# Mutations in a minibinder against Amylibacter haloacid dehalogenase

The target is haloacid dehalogenase from Amylibacter.

Target sequence: MQPKLVIFDCDGVLVDSEPATIAVLSQNIARYGIHMSEAECTQTFLGRTMSVIQTTLRDMGAELPDDWVAQIYAEIYAKLADTVEEIPGIKLVLDDLVAKGIPFCVGSNGSREKMGITLGRTDLMRYFDGNIYSAHEIGVGKPDPTMYLTAALQFGVDPADCLVIEDSPSGAEAAKRAGMPCYGFIRETPRERMEPWCHIVFDDMAKLPQLIAER

Starting binder sequence: DFIFDDEVDIPPTKDRTEKAFKRFKKLYKRKIRQVKKENGDDDDNEEVKEFKSRMKKIFKPFEEYAKEYLQ

Modelled complex:
Amino acid sequence: MQPKLVIFDCDGVLVDSEPATIAVLSQNIARYGIHMSEAECTQTFLGRTMSVIQTTLRDMGAELPDDWVAQIYAEIYAKLADTVEEIPGIKLVLDDLVAKGIPFCVGSNGSREKMGITLGRTDLMRYFDGNIYSAHEIGVGKPDPTMYLTAALQFGVDPADCLVIEDSPSGAEAAKRAGMPCYGFIRETPRERMEPWCHIVFDDMAKLPQLIAER
Amino acid sequence: DFIFDDEVDIPPTKDRTEKAFKRFKKLYKRKIRQVKKENGDDDDNEEVKEFKSRMKKIFKPFEEYAKEYLQ
Repeated sequence: MQPKLVIFDCDGVLVDSEPATIAVLSQNIARYGIHMSEAECTQTFLGRTMSVIQTTLRDMGAELPDDWVAQIYAEIYAKLADTVEEIPGIKLVLDDLVAKGIPFCVGSNGSREKMGITLGRTDLMRYFDGNIYSAHEIGVGKPDPTMYLTAALQFGVDPADCLVIEDSPSGAEAAKRAGMPCYGFIRETPRERMEPWCHIVFDDMAKLPQLIAER
Repeated sequence: DFIFDDEVDIPPTKDRTEKAFKRFKKLYKRKIRQVKKENGDDDDNEEVKEFKSRMKKIFKPFEEYAKEYLQ
């Protein structure tokens, strides 16, 4: 059955923001005497919040300023504005939804500012007609279901008729708690971390139109 | 996958969940008023009844999550 609303996560689903973030982190911490390659940063910090990373770096001996988190986000946003790319296949997916008349929107733990940068640079913003929901504006983030439920309310769609596209366990949990089917897009996230929350797990965004048609 | 850069700033807590639910209820009331304005301001209006029925399905998951989290 065709969904009446598709809700996309942003980072890791619409845009590939991880490379810029890792590059900035590696270069930034070198200025504080912590020499880690991008691969080492990935292995050590994957899945961690920036606050936890700050604590870890201080435990390793870095003398980080009190506003380090704000500073590194500013550097990350600048790098994203310069380099971020779309997830391969995503425009094919969005074009297919437009052709079928299926409405869609974005639900992200990221700020509206971040999405303005990433969706702007990749020329994805025009697809959404301002239908962007940010945890920063909602006041609570995934795995709380409020952001996804707010999208459903705004579109007037039953949660069971929504479809969430996510790449993270916390986002997939938010979808399940909202009573929404979720398809998990995996690249480097282990399949077993997504499967408890997702109806389908897939590894090629270009397959999503067919997966939706097969509902 | 690496950065959940905003989870630190807005993690679900009891207080944030309560505040978000209150804001959500206000939004629901606004949508009801909008539907009434467009279709007639009578609770017996069929479009108003149908909209309320759909929105009840949105509230149910929210209430279940709030009970689990706020107990």

All structures and binding effects described here are computed predictions, not measurements.

## 1. F2A, D6Q and R16Y

In the starting binder, the first parent sequence, loop residue F2 lies against target E18, loop residue D6 against target G110 and H136, and R16 of helix 1 against target V140. The triple mutant is predicted to bind the target far worse. No reliable pose emerges, and the three effects cannot be separated. The parent sequence stands.

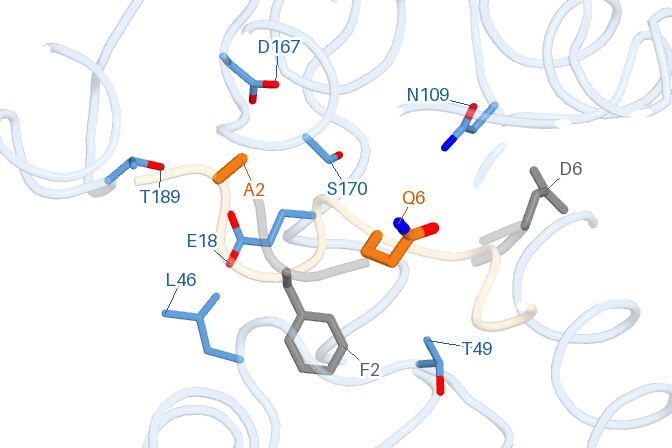
F2A and D6Q overlaid on the parent pose near target E18, N109 and S170, with old side chains gray, new ones orange and target residues blue. Only one of the repeated predictions is pictured each time, with dashes for its possible hydrogen bonds; the discussion ignores those that don't recur across predictions.

## 2. I10A

Binder loop residue I10 contacts target A135 and H136 and forms a backbone hydrogen bond with G141. I10A makes little difference to predicted binding and is not kept. Alanine finds no stable partner, but the pose shifts, bringing binder F2 to target T42 and binder I3 to target M50, which may compensate.

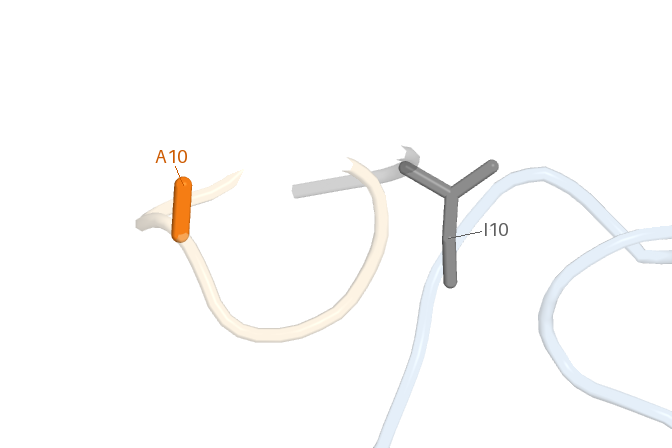
I10A, with the parent binder overlaid on the new pose.

## 3. Y65S

Binder Y65, in helix 2, rests on target D144, P145 and R177. Predicted binding is essentially unaffected by Y65S, and the parent sequence stays. Serine still touches P145 and hydrogen-bonds to D144 and R177, so polar contacts may substitute for the ring at this charged site.

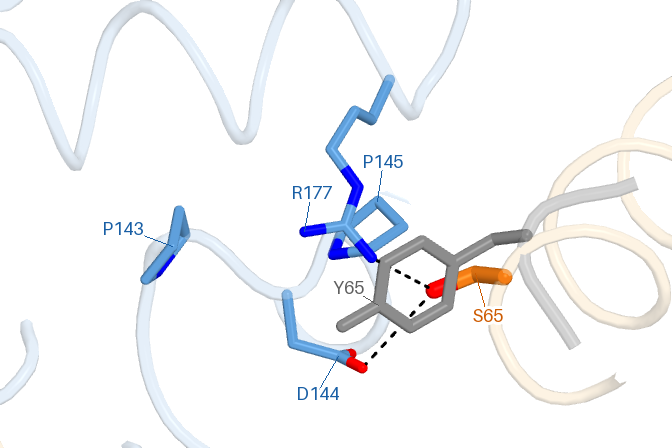
Y65S beside target D144, P145 and R177.

## 4. R23K

Binder R23, in helix 1, donates a hydrogen bond to the backbone of target I138. The R23K mutant is expected to bind about equally and is set aside. Lysine keeps the positive charge but only grazes target E137 and I138, suggesting that the hydrogen bond contributes little.

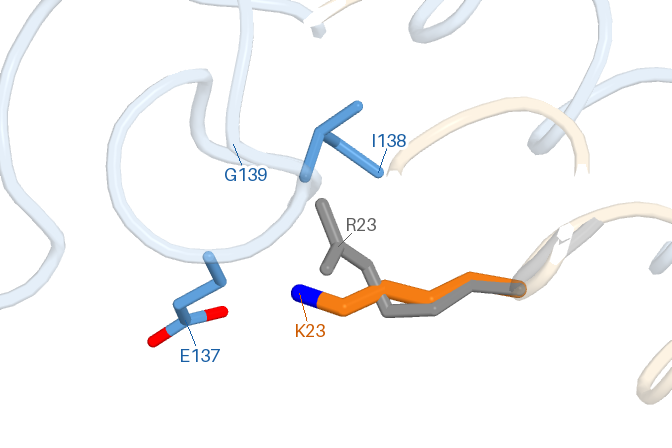
R23K near target E137, I138 and G139.

## 5. I10Y

Tyrosine replaces binder I10, the loop residue beside target A135, H136 and G141. I10Y is predicted to improve binding and enters the parent sequence. The ring lies at a different site, against target P143 and S170, while binder F2 gains a backbone hydrogen bond to target E18 and contacts with C41 and T42. The benefit may come from the ring or from the rearranged loop.

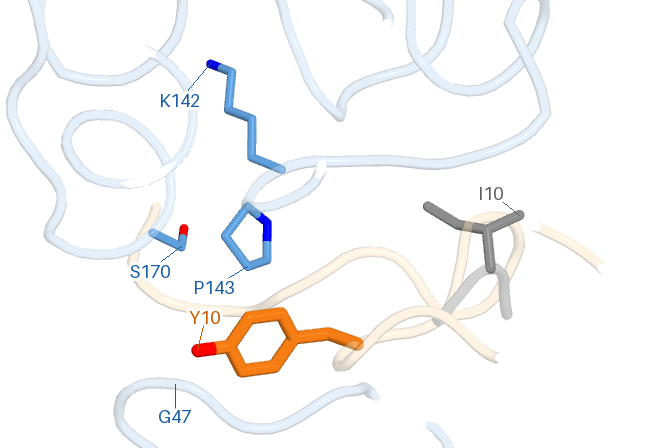
I10Y near target P143 and S170, with the parent binder overlaid on the new pose.

## 6. I58V

Binder I58, in helix 2, sits in a hydrophobic patch formed by target L149, A152, L153 and P159. Modelled binding is about the same with I58V, which is not adopted. Valine retains L149 and P159, apparently enough nonpolar contact to tolerate a shorter side chain.

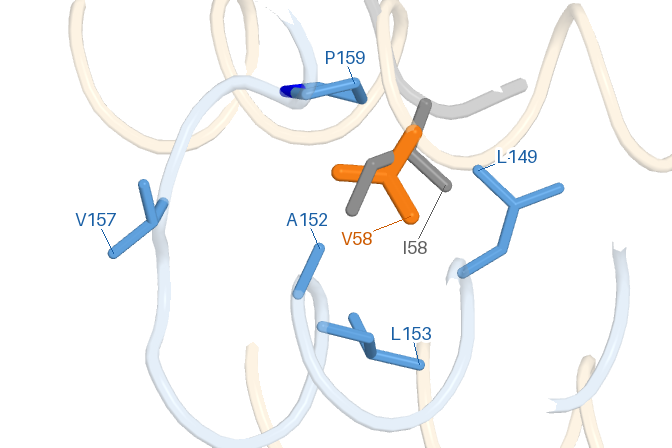
I58V among target L149, A152, L153 and P159.

## 7. T17V

Binder T17, in helix 1, only brushes target D144. The T17V mutant is predicted to bind better and becomes the parent sequence. Valine itself is barely in reach of target V140, so its contacts do not explain the gain. The effect may be indirect, as binder Y65 now hydrogen-bonds to target D144.

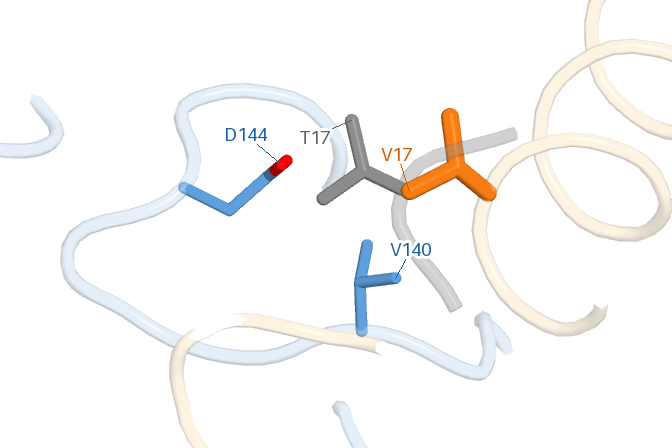
T17V near target V140 and D144.

## 8. E7L, I58V and Y65F

Binder loop residue E7 skims target V69, Y73 and H136, binder I58 occupies the hydrophobic patch, and binder Y65 hydrogen-bonds to target D144. Together, the mutations leave computed binding about the same, and none is kept. Binder L7 meets target H136, and binder V58 again holds target L149 and P159. Binder F65 lacks the hydroxyl but rests on target D144 and P145. Small gains and losses could cancel.

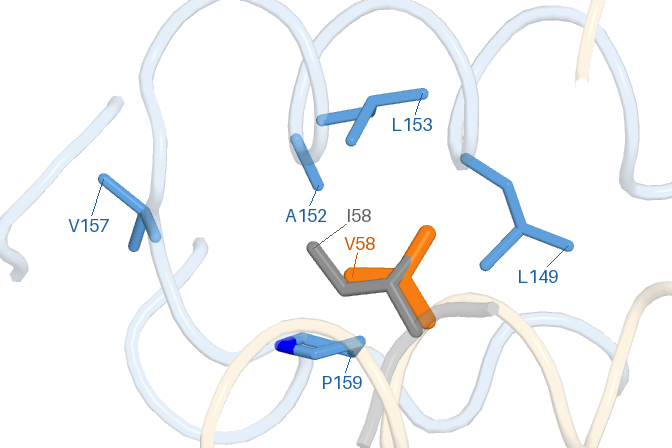
I58V beside target L149, L153 and P159.

## 9. F24L

Binder F24, in helix 1, covers target L149, T150 and L153. Predicted binding is enhanced by F24L, which is carried forward. Leucine keeps only L149, while binder A20, M55 and P61 reach target T146, V157 and A178, respectively. A smaller hydrophobic side chain may let both helices settle more comfortably.

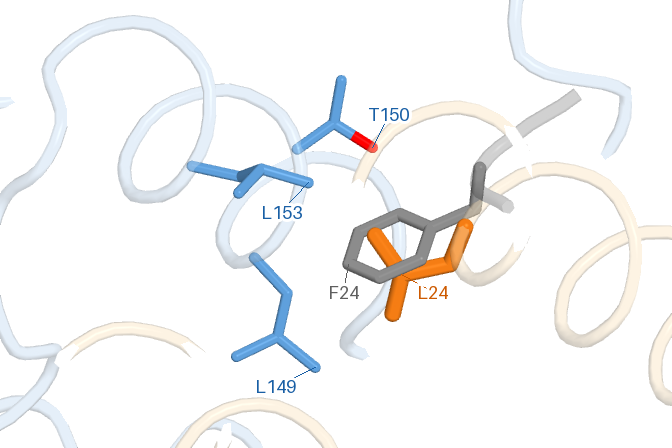
F24L facing target L149, T150 and L153.

## 10. L27K

Binder L27, in helix 1, lies against target L153 and Q154. The L27K mutant is expected to bind worse and is dropped. Lysine makes only glancing contact with target T150 and L153, and binder L24 loses target L149. A charged side chain likely covers this largely nonpolar surface less well.

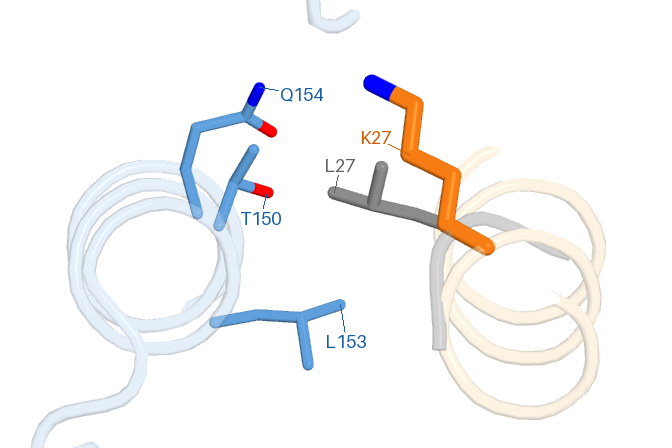
L27K near target T150, L153 and Q154.

## 11. K31H

Binder K31, further along helix 1, also touches target L153 and Q154. K31H is predicted to impair binding severely and is rejected. Without a dependable pose the cause is uncertain, although a short, rigid imidazole may be unable to follow the surface as lysine does.

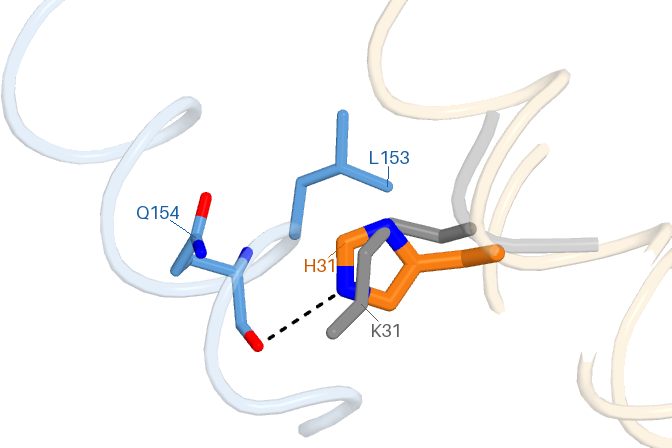
K31H near target L153 and Q154.

## 12. R54Y

Binder R54, in helix 2, hydrogen-bonds to the backbone of target G156 and leans on D158. Computed binding is greatly diminished by R54Y, so arginine stays. Tyrosine bonds to the backbones of target A152 and V157 and touches L153, G156 and V157, but binder Y28 and M55 lose contacts in the same region. The ring may displace its neighbors, and it removes a positive charge beside acidic target D158.

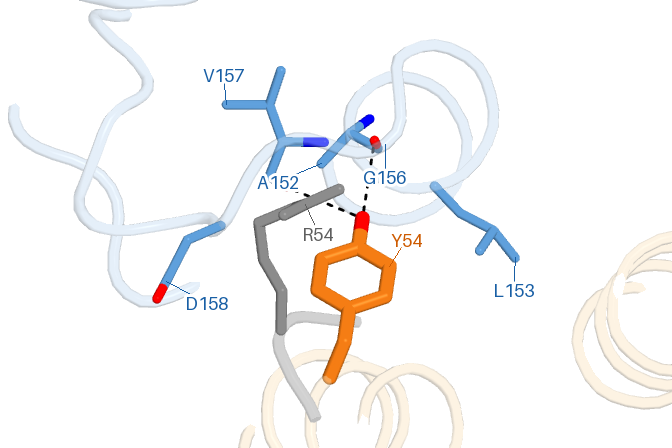
R54Y among target A152, L153, G156, V157 and D158.

## 13. Y65M

Binder Y65 again lies against target D144, P145 and R177. The Y65M mutant is predicted to bind far worse and is discarded. Methionine retains only P145. Serine, and phenylalanine within a triple mutant, were tolerated and both reached D144, so the site may need either a polar group or a ring that spans it.

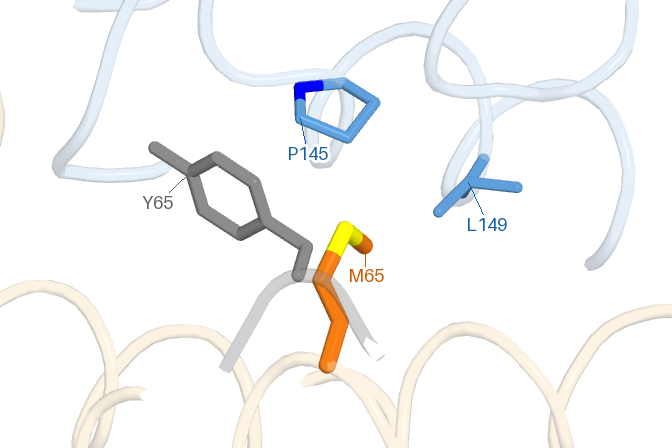
Y65M near target P145 and L149, with the parent binder overlaid on the new pose.

## 14. Y10E

Binder Y10 now rests on target P143. Y10E is expected to weaken binding sharply, and the parent sequence is retained. Glutamate makes no lasting contact, and binder V8 loses target A135, H136 and V140. Alanine also lacked contacts yet was tolerated in an earlier parent, so the negative charge may be at fault.

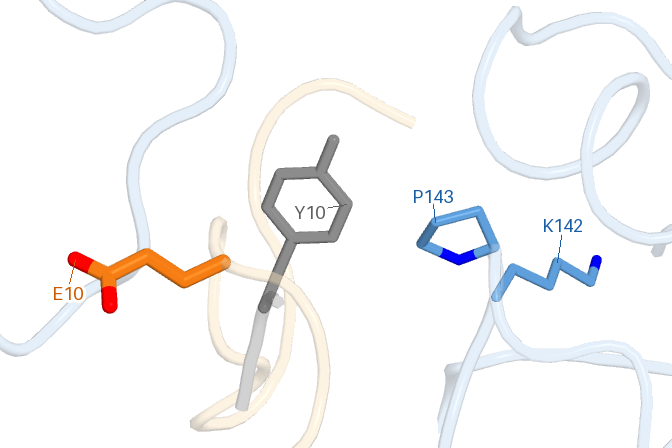
Y10E near target K142 and P143.

## 15. V17Y, L24V and L27N

Along binder helix 1, V17 grazes target D144, L24 contacts target L149, and L27 contacts target L153 and Q154. Predicted binding is much reduced by the combination, which is not kept. All three new side chains touch the target only lightly, and binder A20 and K31 lose target T146 and L153, respectively. Thinner hydrophobic coverage is a plausible cause, but no single mutation can be blamed.

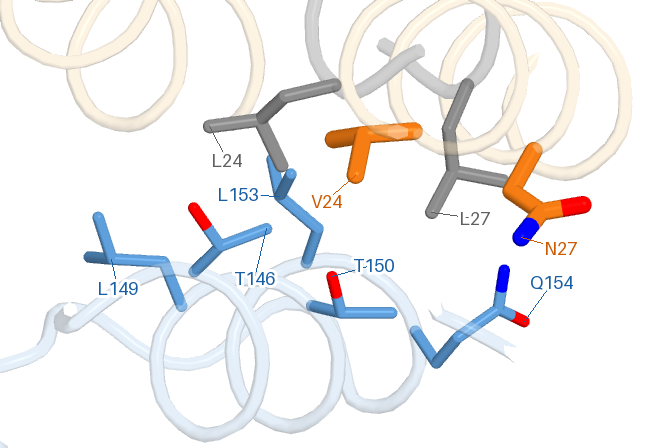
L24V and L27N facing target T146, L149, T150, L153 and Q154.

## 16. Y10L

Leucine replaces binder Y10, whose ring sits on target P143. The Y10L mutant is predicted to bind better and becomes the parent sequence. Leucine nestles against target A135, H136, G139 and V140 and restores the backbone hydrogen bond with G141, while binder P12 gains target P143 and D144. Leucine's shape may suit the site that isoleucine occupied, since it reaches more of the target loop.

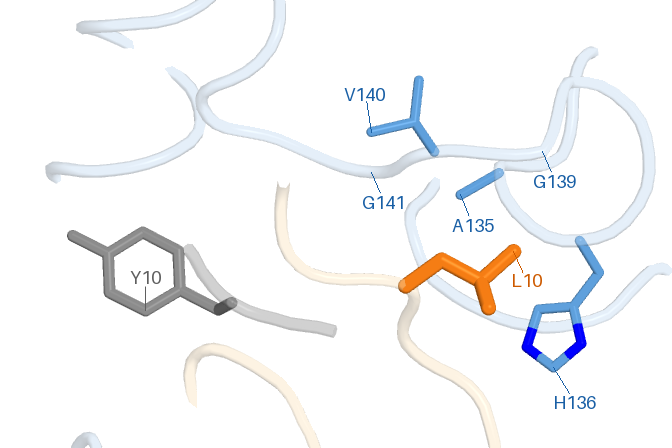
Y10L among target A135, H136, G139, V140 and G141, with the parent binder overlaid on the new pose.

## 17. F4D

Binder loop residue F4 has only slight contact with target R48. F4D greatly impairs modelled binding and is rejected. Aspartate forms a backbone hydrogen bond with R48 and touches target T49, but binder F2 leaves target I22 and F45. Binder D5 gains a salt bridge with target K114 while approaching the like-charged target D11. Lost hydrophobic contact and charge repulsion may outweigh the new bonds.

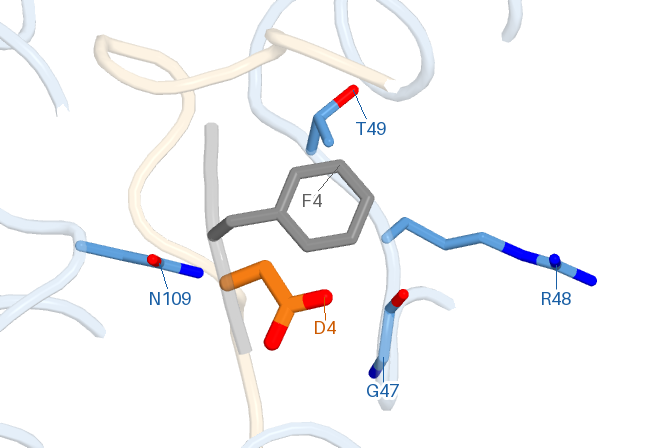
F4D near target G47, R48, T49 and N109.

## 18. D1S, R30K and P61T

Binder D1, at the loop's tip, skirts target E18, L46, G47 and E188. Binder R30, in helix 1, has no stable target contact, and binder P61, in helix 2, touches target A178. Predicted binding is enhanced by the three mutations, and all are kept. Binder S1 hydrogen-bonds to target E18 and the D11 backbone, and binder F2 moves to target S168, P169 and T189. Binder T61 adds target L149, while binder K30 still has no steady partner. Removing a negative charge near acidic residues and a proline from a helix could both help, but neither is tested alone.

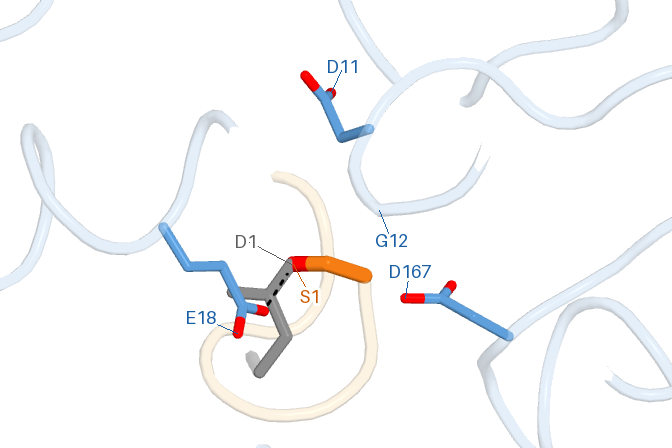
D1S near target D11, E18 and D167, with the parent binder overlaid on the new pose.

## Final design and what the predictions favor

The best design carries D1S, I10L, T17V, F24L, R30K and P61T. It is predicted to bind far better than the starting binder, with a confidently modelled interface.

Final binder sequence: SFIFDDEVDLPPTKDRVEKAFKRLKKLYKKKIRQVKKENGDDDDNEEVKEFKSRMKKIFKTFEEYAKEYLQ

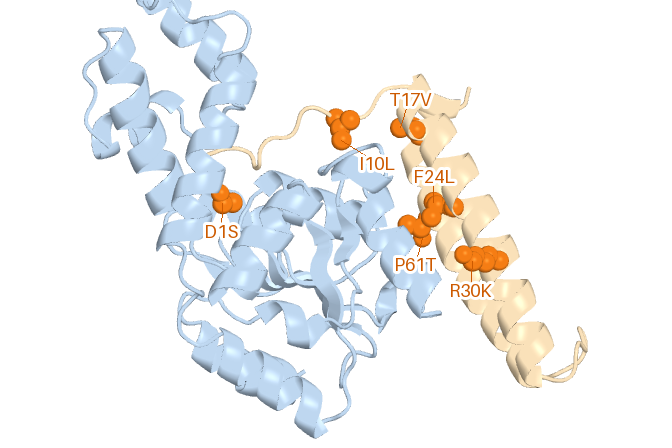
The final complex, with the target pale blue, the binder pale orange and the mutated side chains as orange spheres.

The predictions favor hydrophobic coverage of the target helix bearing L149 and L153, supplied by binder L24, L27, M55, I58, F59 and F62. Leucine is preferred to phenylalanine at 24 and to lysine at 27, while valine suffices at 58. At the rim, the long, basic binder residues K31 and R54 bond to the backbones of target Q154 and G156, and histidine and tyrosine, respectively, are poor replacements. Binder K57 pairs with target D158. Position 65, facing target D144 and R177, accepts tyrosine or serine but not methionine. Away from close contact, valine is favored over threonine at 17.

In the binder loop, the predictions favor leucine at 10, beside the target segment from A135 to G141, and phenylalanine at 4, which finally rests among target T21, I22, L25, M50 and I53. Binder F2 and I3 add nonpolar contact, and neutral S1 sits by target D11 and E18, although its individual benefit is unproven. Aspartate at 4 and glutamate at 10 are best avoided, as are substitutions that gain contacts of their own while dislodging their hydrophobic neighbors.